# Substitutions in a minibinder against an Anaerovibrio HEPN domain protein

The surface covered on this HEPN domain-containing protein from Anaerovibrio was mostly helical: an acidic stretch, an exposed proline and tryptophan, and a basic patch beside them. A 78-residue minibinder lay across it on two helices.

Target: MSDDTLLDIAKSNLESAKLLYRYKTDDEIRLNTVGFLLQQAIELALKHHLELNGVDYPRTHDIDSLLALCAEGEFEELEPWAETITSMESKTRYIKNYRLAVRKVDQIMKLADDLFQKIEKIHAKDNEEREE

Starting binder: NAIEEASKLYKKMRKLYVEVTDLIFVLEDDDDDDDDDDDDDDIAFLKEIKEFLLPIMKPLLKIHRIYERQKLLDDANQ

Predicted complex (target, then binder):
């Protein structure tokens, strides 16, 4: 009876990114796929957050646009990385010889984990107050 | 206008913050095979630059979000 949320989909993308990351042996291009999935996970998590707040958002991959619609002070640790994360959607797929460094992927993966935890904390009261 | 120029400044500082972080990563990875004290001093200096940038970027972020939100409203009204 329950439908998937955008956060459910975001979590699946993040877990897929982590799985691929564990097998980043000799294939440097695999980190590009990890980066693509990290961007997707972060985008979907932010969209989920905006939906729960009743905020309309455009169809975009631009993390700056989504963060601008968030409340003041939300997700400030993500802001310095917004353009870097946005670029992981397209450069990882379409720019020949583009490579993501392992340490950059590590940084963005930690930001994604922290984002998911913050979003869940913010909306935990809404789940408790949702009574039928 | 001043809001647009402040947003541009924020984006430049943000880019510098990321580039400094990337350079720290490169120096830390190369330092494993070379115990040169100059690399440790360089890393410490770059980390100080990052910490100096964050409090300056924070007030500019508020203006940056206003500018980005205005752009979204302008696009929606077309």
């Amino acid at each position: 009876m329950s439908d998937d949320t955008l956060l459910d989909i975001a979590k699946s993308n993040l877990e897929s990114a982590k799985l691929l990351y564990r097998y980043k042996t000799d294939d440097e291009i695999r980190l590009n796929t990890v980066g693509f999935l990290l961007q997707q996970a972060i985008e979907l998590a932010l969209k989920h957050h905006l939906e729960l707040n009743g905020v309309d958002y455009p169809r975009t991959h631009d993390i700056d646009s989504l963060l601008a619609l968030c409340a003041e002070g939300e997700f400030e640790e993500l802001e310095p990385w917004a353009e870097t994360i946005t670029s992981m959607e397209s450069k990882t797929r379409y720019i020949k010889n583009y490579r993501l460094a392992v340490r950059k992927v590590d940084q963005i993966m930690k930001l994604a984990d922290d984002l998911f935890q913050k979003i869940e904390k913010i909306h935990a009261k809404d789940n408790e107050e949702r009574e039928e | 206008n001043a809001i647009e120029e402040a947003s541009k400044l924020y984006k430049k500082m943000r880019k510098l913050y990321v580039e400094v972080t990337d350079l720290i990563f490169v120096l830390e990875d190369d330092d494993d095979d070379d115990d040169d004290d100059d690399d440790d001093d360089d890393i410490a200096f770059l980390k100080e630059i990052k910490e100096f940038l964050l409090p300056i970027m924070k007030p500019l972020l508020k203006i940056h979000r206003i500018y980005e939100r205005q752009k979204l409203l302008d696009d929606a009204n077309q």

All structures and outcomes were computed, with each effect taken from a comparison of predicted interfaces rather than a measurement. Each mutant was built on the best design so far, the reference, and compared with it. Residues belong to the binder unless marked as the target's.

## Mutant 1

The predicted affinity of Phe25Gly + Glu48Gly + Lys62Pro came out behind the starting reference. Gly25 gave up most of the packing against target Arg103, and Pro62 lost the salt bridge to target Glu72. Position 48 made no lasting contact. Glycine and proline are poor helix formers, so the combination may also have strained the scaffold.

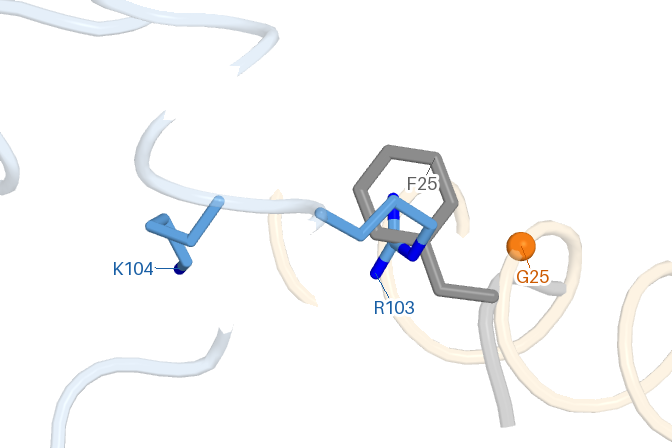
Phe25Gly near target Arg103 and Lys104, with the old side chain gray, the new one orange and target residues blue. Dashes in these pictures mark polar contacts in a single prediction; the text goes by what most predictions agree on, which may be fewer bonds.

## Mutant 2

I'd call Phe25Gly + Ile63Ala + Gln78Asn neutral for predicted binding. Gly25 again only grazed target Arg103, and Glu28 again lost its salt bridge there, while positions 63 and 78 stayed off the interface. Phenylalanine at 25 apparently contributed little.

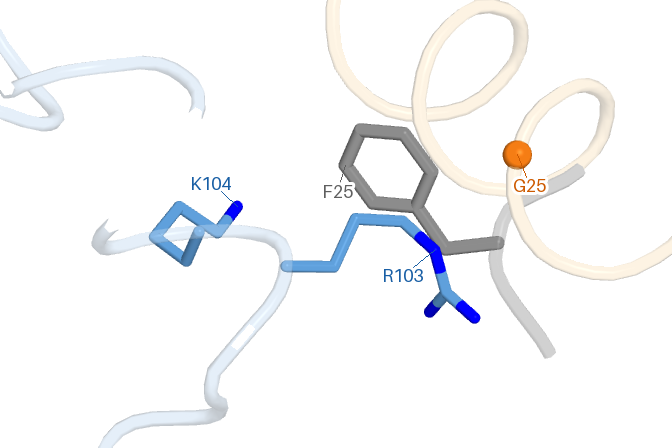
Phe25Gly beside target Arg103 and Lys104.

## Mutant 3

Asp29Glu + His64Glu yielded a far looser predicted binder, with no reliable docking. Asp29 had paired with target Arg103, and His64 had hydrogen-bonded to target Asp64. The first substitution kept its charge, so I suspect the second, which would set two carboxylates face to face.

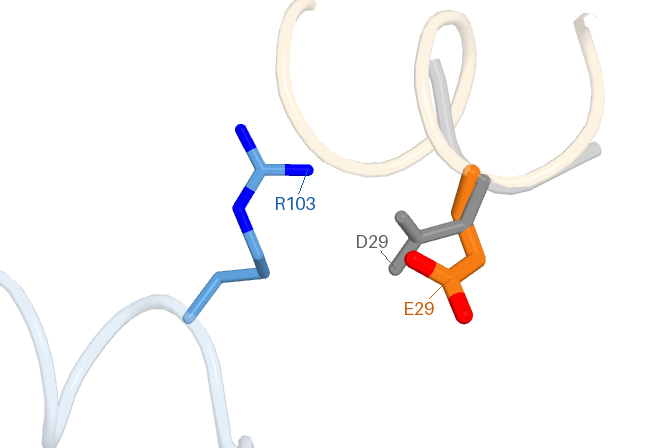
Asp29Glu laid onto the earlier design's pose, near target Arg103.

## Mutant 4

In this binder, Phe25Leu + Met57Ile + Leu61Phe sharply reduced predicted binding and left its placement uncertain. The original residues had rested on target Arg103, Pro80 and the Glu76/Glu79 pair, respectively. A branched isoleucine or bulky phenylalanine may have fitted poorly on helix 2, but their effects could not be separated.

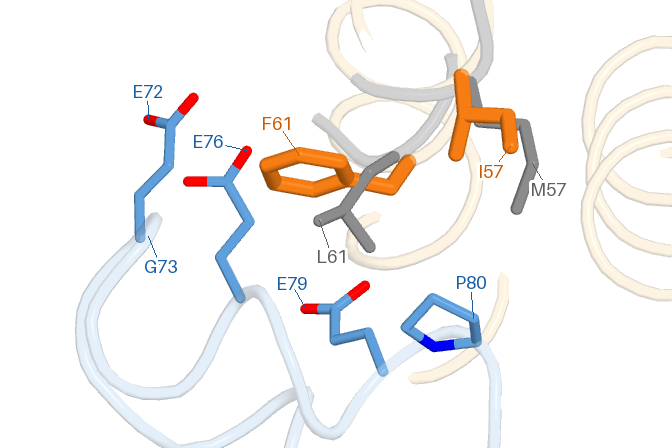
Leu61Phe and Met57Ile with target Glu72, Gly73, Glu76, Glu79 and Pro80.

## Mutant 5

With Asp22Asn + Lys62Arg, predicted binding weakened greatly and the binder docked differently. Asn22 left target Lys104 for target Pro58 and the backbone of target Arg59, while Arg62 scarcely reached target Glu72. Neutralizing Asp22 may have removed a salt bridge that positioned helix 1.

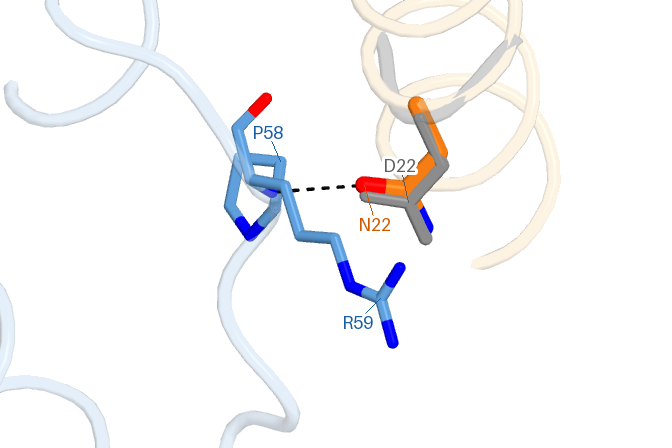
Asp22Asn near target Pro58 and Arg59, with the old binder laid onto the new pose.

## Mutant 6

The predicted affinity of Arg14Val + Asp22Thr came out far behind, and no dependable pose emerged. Valine could not keep Arg14's salt bridges to target Asp64 and Glu83, nor threonine the one to target Lys104. This was a second large loss involving an uncharged residue at 22, again accompanied by another substitution.

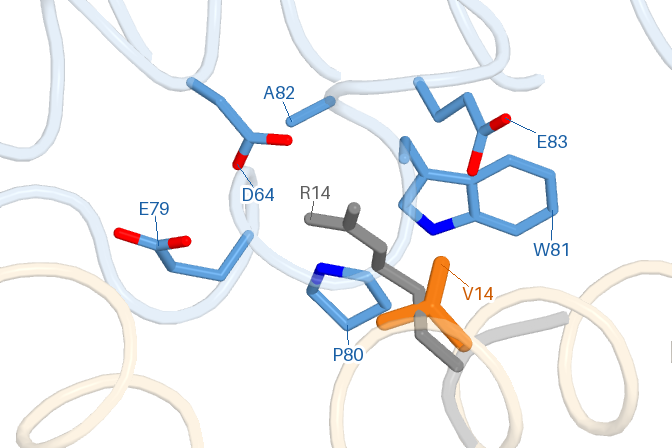
Arg14Val laid onto the earlier design's pose, with target Asp64 and Glu79 through Glu83.

## Mutant 7

I'd call Lys15Arg + Leu72Ile + Gln78Asn a winner for predicted binding, and it became the reference. Lys15 had lacked a stable partner, whereas Arg15 formed a salt bridge to target Glu83, taking over from Arg14. Ile72 kept the packing on target Ser65 and Leu69 and added target Pro58. Asn78 remained out of contact, so the gain plausibly came from arginine's reach, isoleucine's shape, or both.

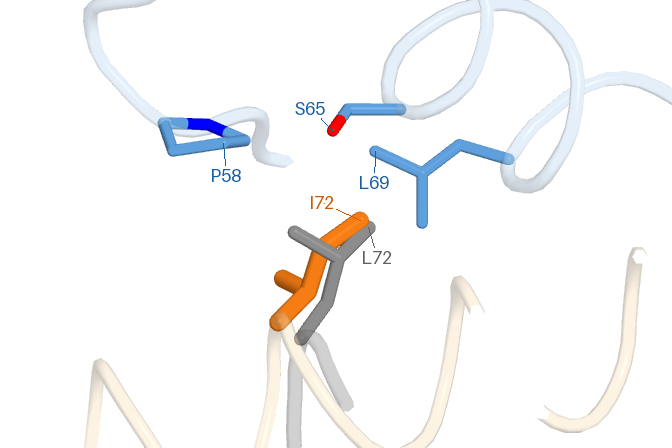
Leu72Ile against target Pro58, Ser65 and Leu69.

## Mutant 8

Phe25Trp + Glu68Val yielded a tighter predicted binder and became the new reference. Where phenylalanine had touched only target Arg103, the larger indole also covered target Trp81, Lys104 and Gln107, a mix of aromatic and long aliphatic surfaces suited to it. Glu68 had sat near the like charges of target Asp62 and Asp64; Val68 removed that apparent repulsion and nestled against target Ser65 and Ala68. Arg14 also regained target Glu83. Either substitution could have helped.

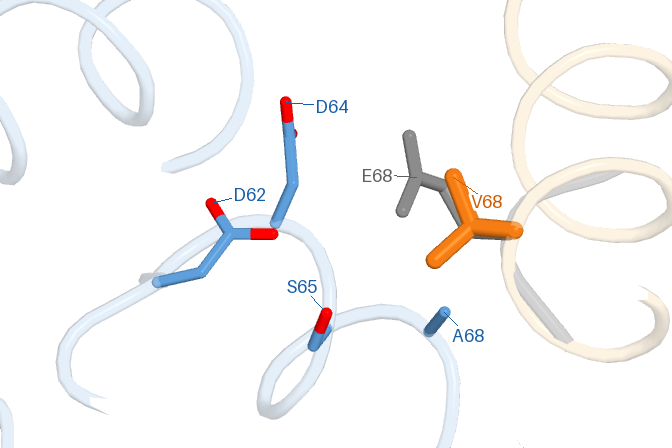
Glu68Val with target Asp62, Asp64, Ser65 and Ala68.

## Mutant 9

In this binder, Thr21Ile + Trp25Gly + Asn77Tyr reduced predicted binding. Ile21 still lay against target Trp81, and position 77 stayed clear of the target. Gly25 traded the indole's broad packing for a backbone hydrogen bond to target Arg103, and Glu28 lost its salt bridge. The missing ring was the likeliest cause.

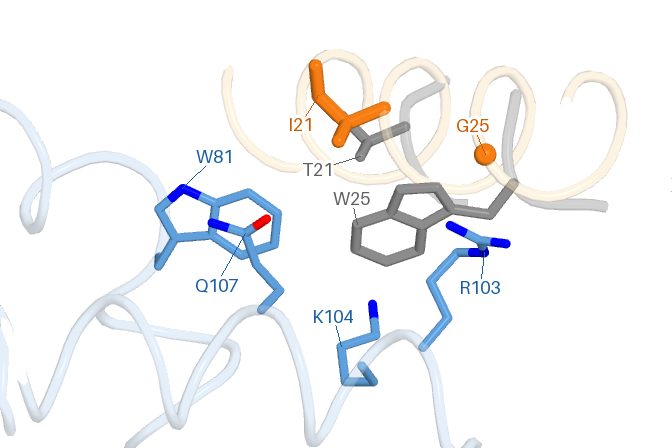
Trp25Gly and Thr21Ile with target Trp81, Arg103, Lys104 and Gln107.

## Mutant 10

With Ala2Pro + Lys62Pro, predicted binding held steady. Position 2 was off the interface, and Pro62 still leaned on target Glu72 without the salt bridge. That ion pair looked dispensable here, so Lys62Pro alone may not explain mutant 1.

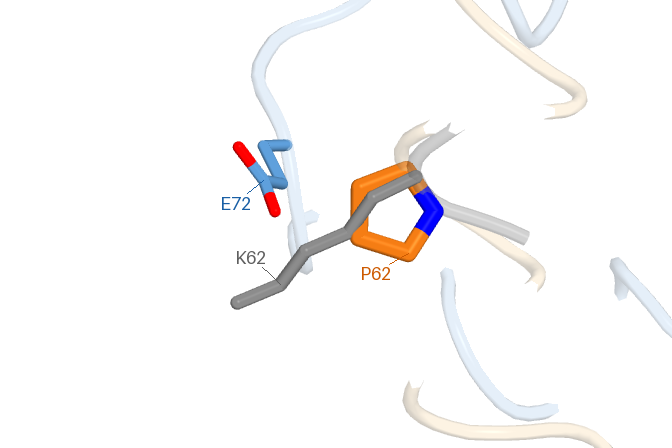
Lys62Pro next to target Glu72.

## Mutant 11

The predicted affinity of Val18Ile + Phe52Glu + Val68Thr came out even. Ile18 preserved the contact with target Trp81, and position 52 had none. Thr68 kept target Ala68 but let go of target Ser65. Being uncharged may have mattered more at 68 than being hydrophobic.

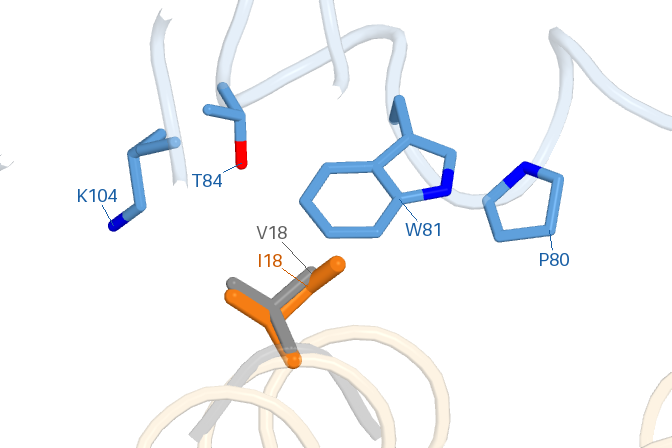
Val18Ile with target Pro80, Trp81, Thr84 and Lys104.

## Mutant 12

I'd call Val18Ile + Trp25Gly a loser for predicted binding. Ile18 touched target Pro80 as well as target Trp81, but Gly25 again offered only a backbone hydrogen bond to target Arg103, and Glu28's salt bridge disappeared. Since Val18Ile had been tolerated in mutant 11, the loss pointed to the tryptophan.

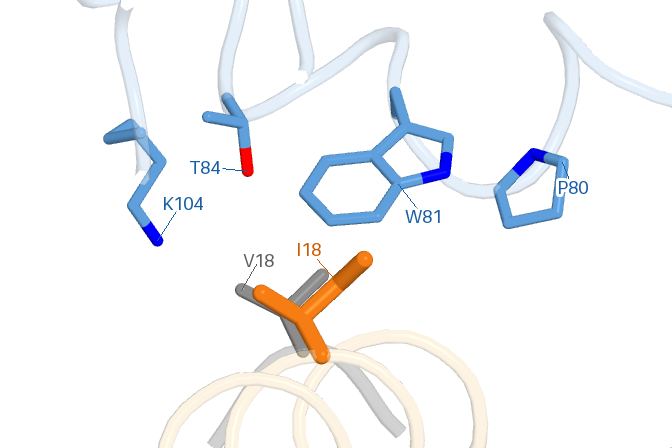
Val18Ile shown among target Pro80, Trp81, Thr84 and Lys104.

## Mutant 13

Tyr17Met + Glu28Arg + Lys62Gln yielded a much looser predicted binder. Met17 lost tyrosine's packing on target Pro80 and Trp81, and Arg28 replaced the salt bridge to target Arg103 with a potentially repulsive charge. Trp25 also slipped off target Trp81 and Lys104. Gln62 still hydrogen-bonded to target Glu72, making the helix 1 substitutions the stronger suspects.

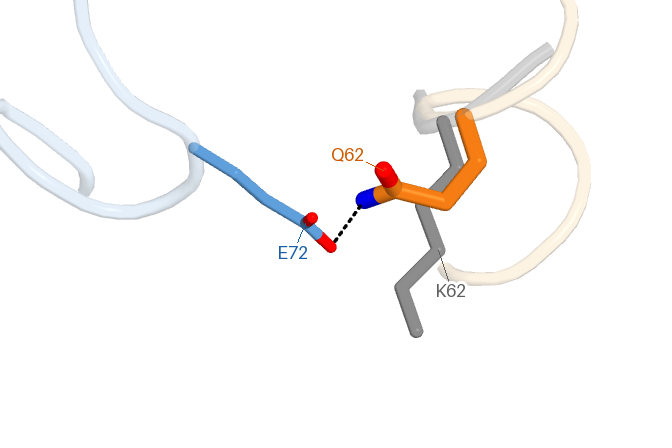
Lys62Gln beside target Glu72.

## Mutant 14

In this binder, Tyr17Phe + Val18Pro + Lys58Asn reduced predicted binding. Phe17 and Pro18 kept their predecessors' contacts at the target's Pro80/Trp81 patch, but Asn58 lost the salt bridge to target Glu76, and Trp25 parted from target Trp81. The lost charge or a proline distorting helix 1 could have been responsible.

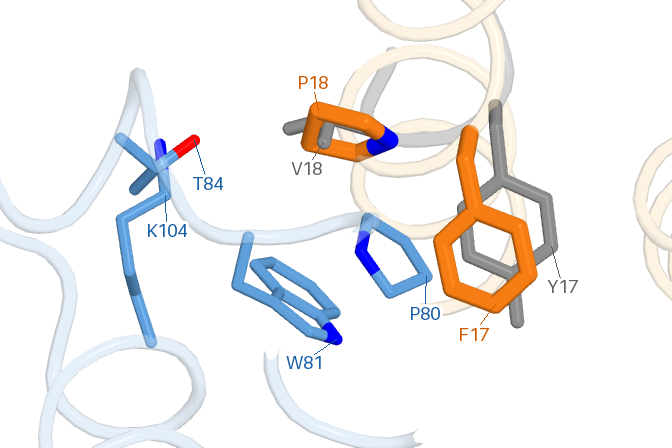
Val18Pro and Tyr17Phe with target Pro80, Trp81, Thr84 and Lys104.

## Mutant 15

With Met13Val + Ile63Ala, predicted binding was essentially unchanged. Neither position engaged the target before or after. The salt bridges from Arg14 to target Glu83 and Lys62 to target Glu72 dropped out at no evident cost.

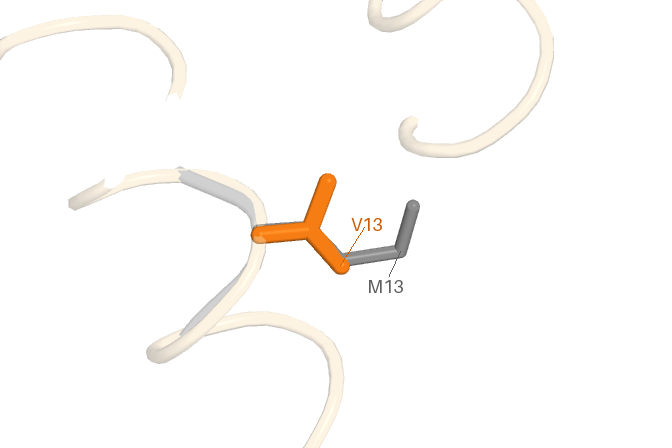
Met13Val, with no target residue close enough to be drawn.

## Mutant 16

The predicted affinity of Asp39Thr + Pro59Ala came out level with the reference. Both helix 2 positions stayed off the interface, and the same two salt bridges lapsed, again suggesting that they were secondary.

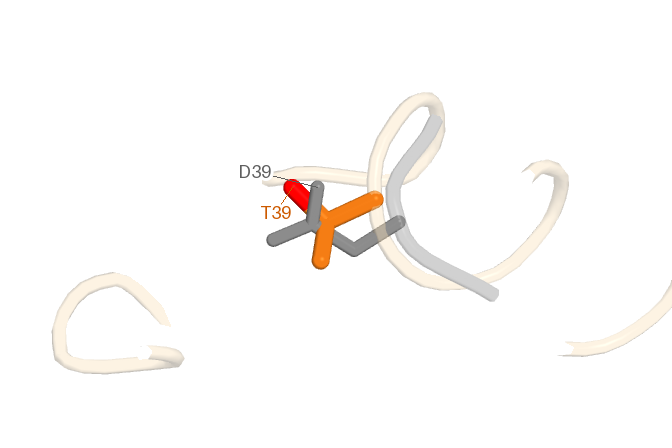
Asp39Thr, with no target residue near enough to appear.

## Mutant 17

I'd call Arg14Val + Glu28Asp + His64Phe neutral for predicted binding. Val14 kept the packing on target Pro80 but lost both salt bridges, while Lys11 picked up target Glu83. Asp28 still paired with target Arg103, and Phe64 packed against target Asp64 instead of hydrogen-bonding. This tolerance of Val14 cast further suspicion on Asp22Thr in mutant 6, although the references differed.

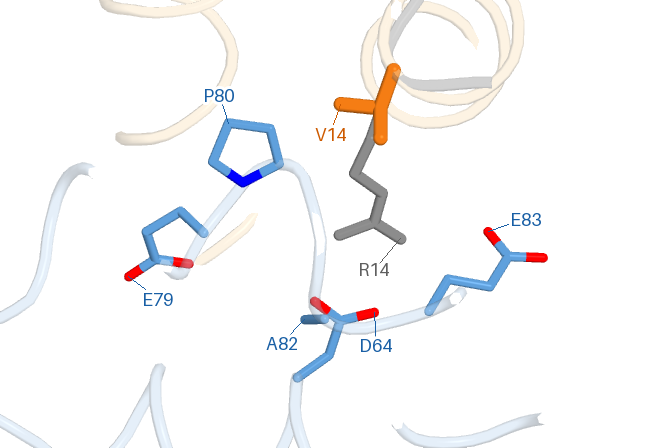
Arg14Val with target Asp64, Glu79, Pro80, Ala82 and Glu83.

## The resulting design and its interface

The best design was mutant 8, carrying Lys15Arg + Phe25Trp + Glu68Val + Leu72Ile + Gln78Asn. It had a confidently modelled interface and far better predicted binding than the start.

Final binder: NAIEEASKLYKKMRRLYVEVTDLIWVLEDDDDDDDDDDDDDDIAFLKEIKEFLLPIMKPLLKIHRIYVRQKILDDANN

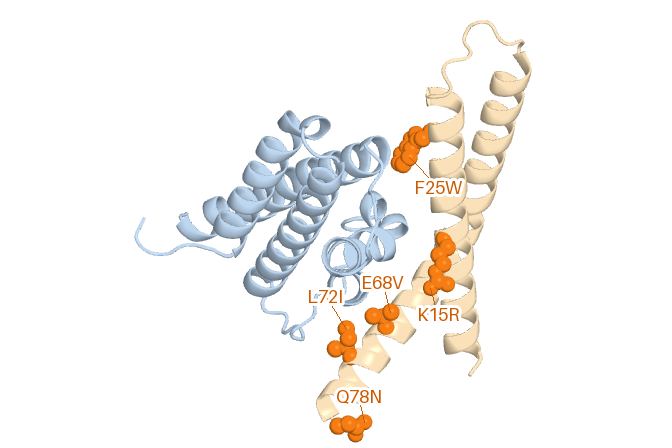
The final complex, with the target pale blue, the binder pale orange and side chains that differ from the start as orange spheres.

On helix 1, the predictions favored tryptophan at 25, spanning target Trp81, Arg103, Lys104 and Gln107. Beside it, they favored an aromatic residue at 17 and compact side chains at 18 and 21 over the target's Pro80/Trp81 patch. Acids suited the basic patch, with Asp22 facing target Lys104 and positions 28 and 29 facing target Arg103. Target Glu83 consistently suited a basic partner, which Arg15 supplied in the best design.

On helix 2, they favored a small uncharged residue at 68 and isoleucine at 72, against target Pro58, Ser65, Ala68 and Leu69. Lys58 paired with target Glu76, and Arg65 and Arg69 bonded to the target's backbone, though those arginines were never varied. Positions 14 and 62 could give up their charge in the improved binder.

The predictions argued against glycine in place of Trp25, an uncharged 22, a positive 28, acids at 64 or 68 near the target's aspartates, and possibly proline at 18 or reshaping 57 and 61. Every substitution was tested alongside others, so these preferences remain inferences.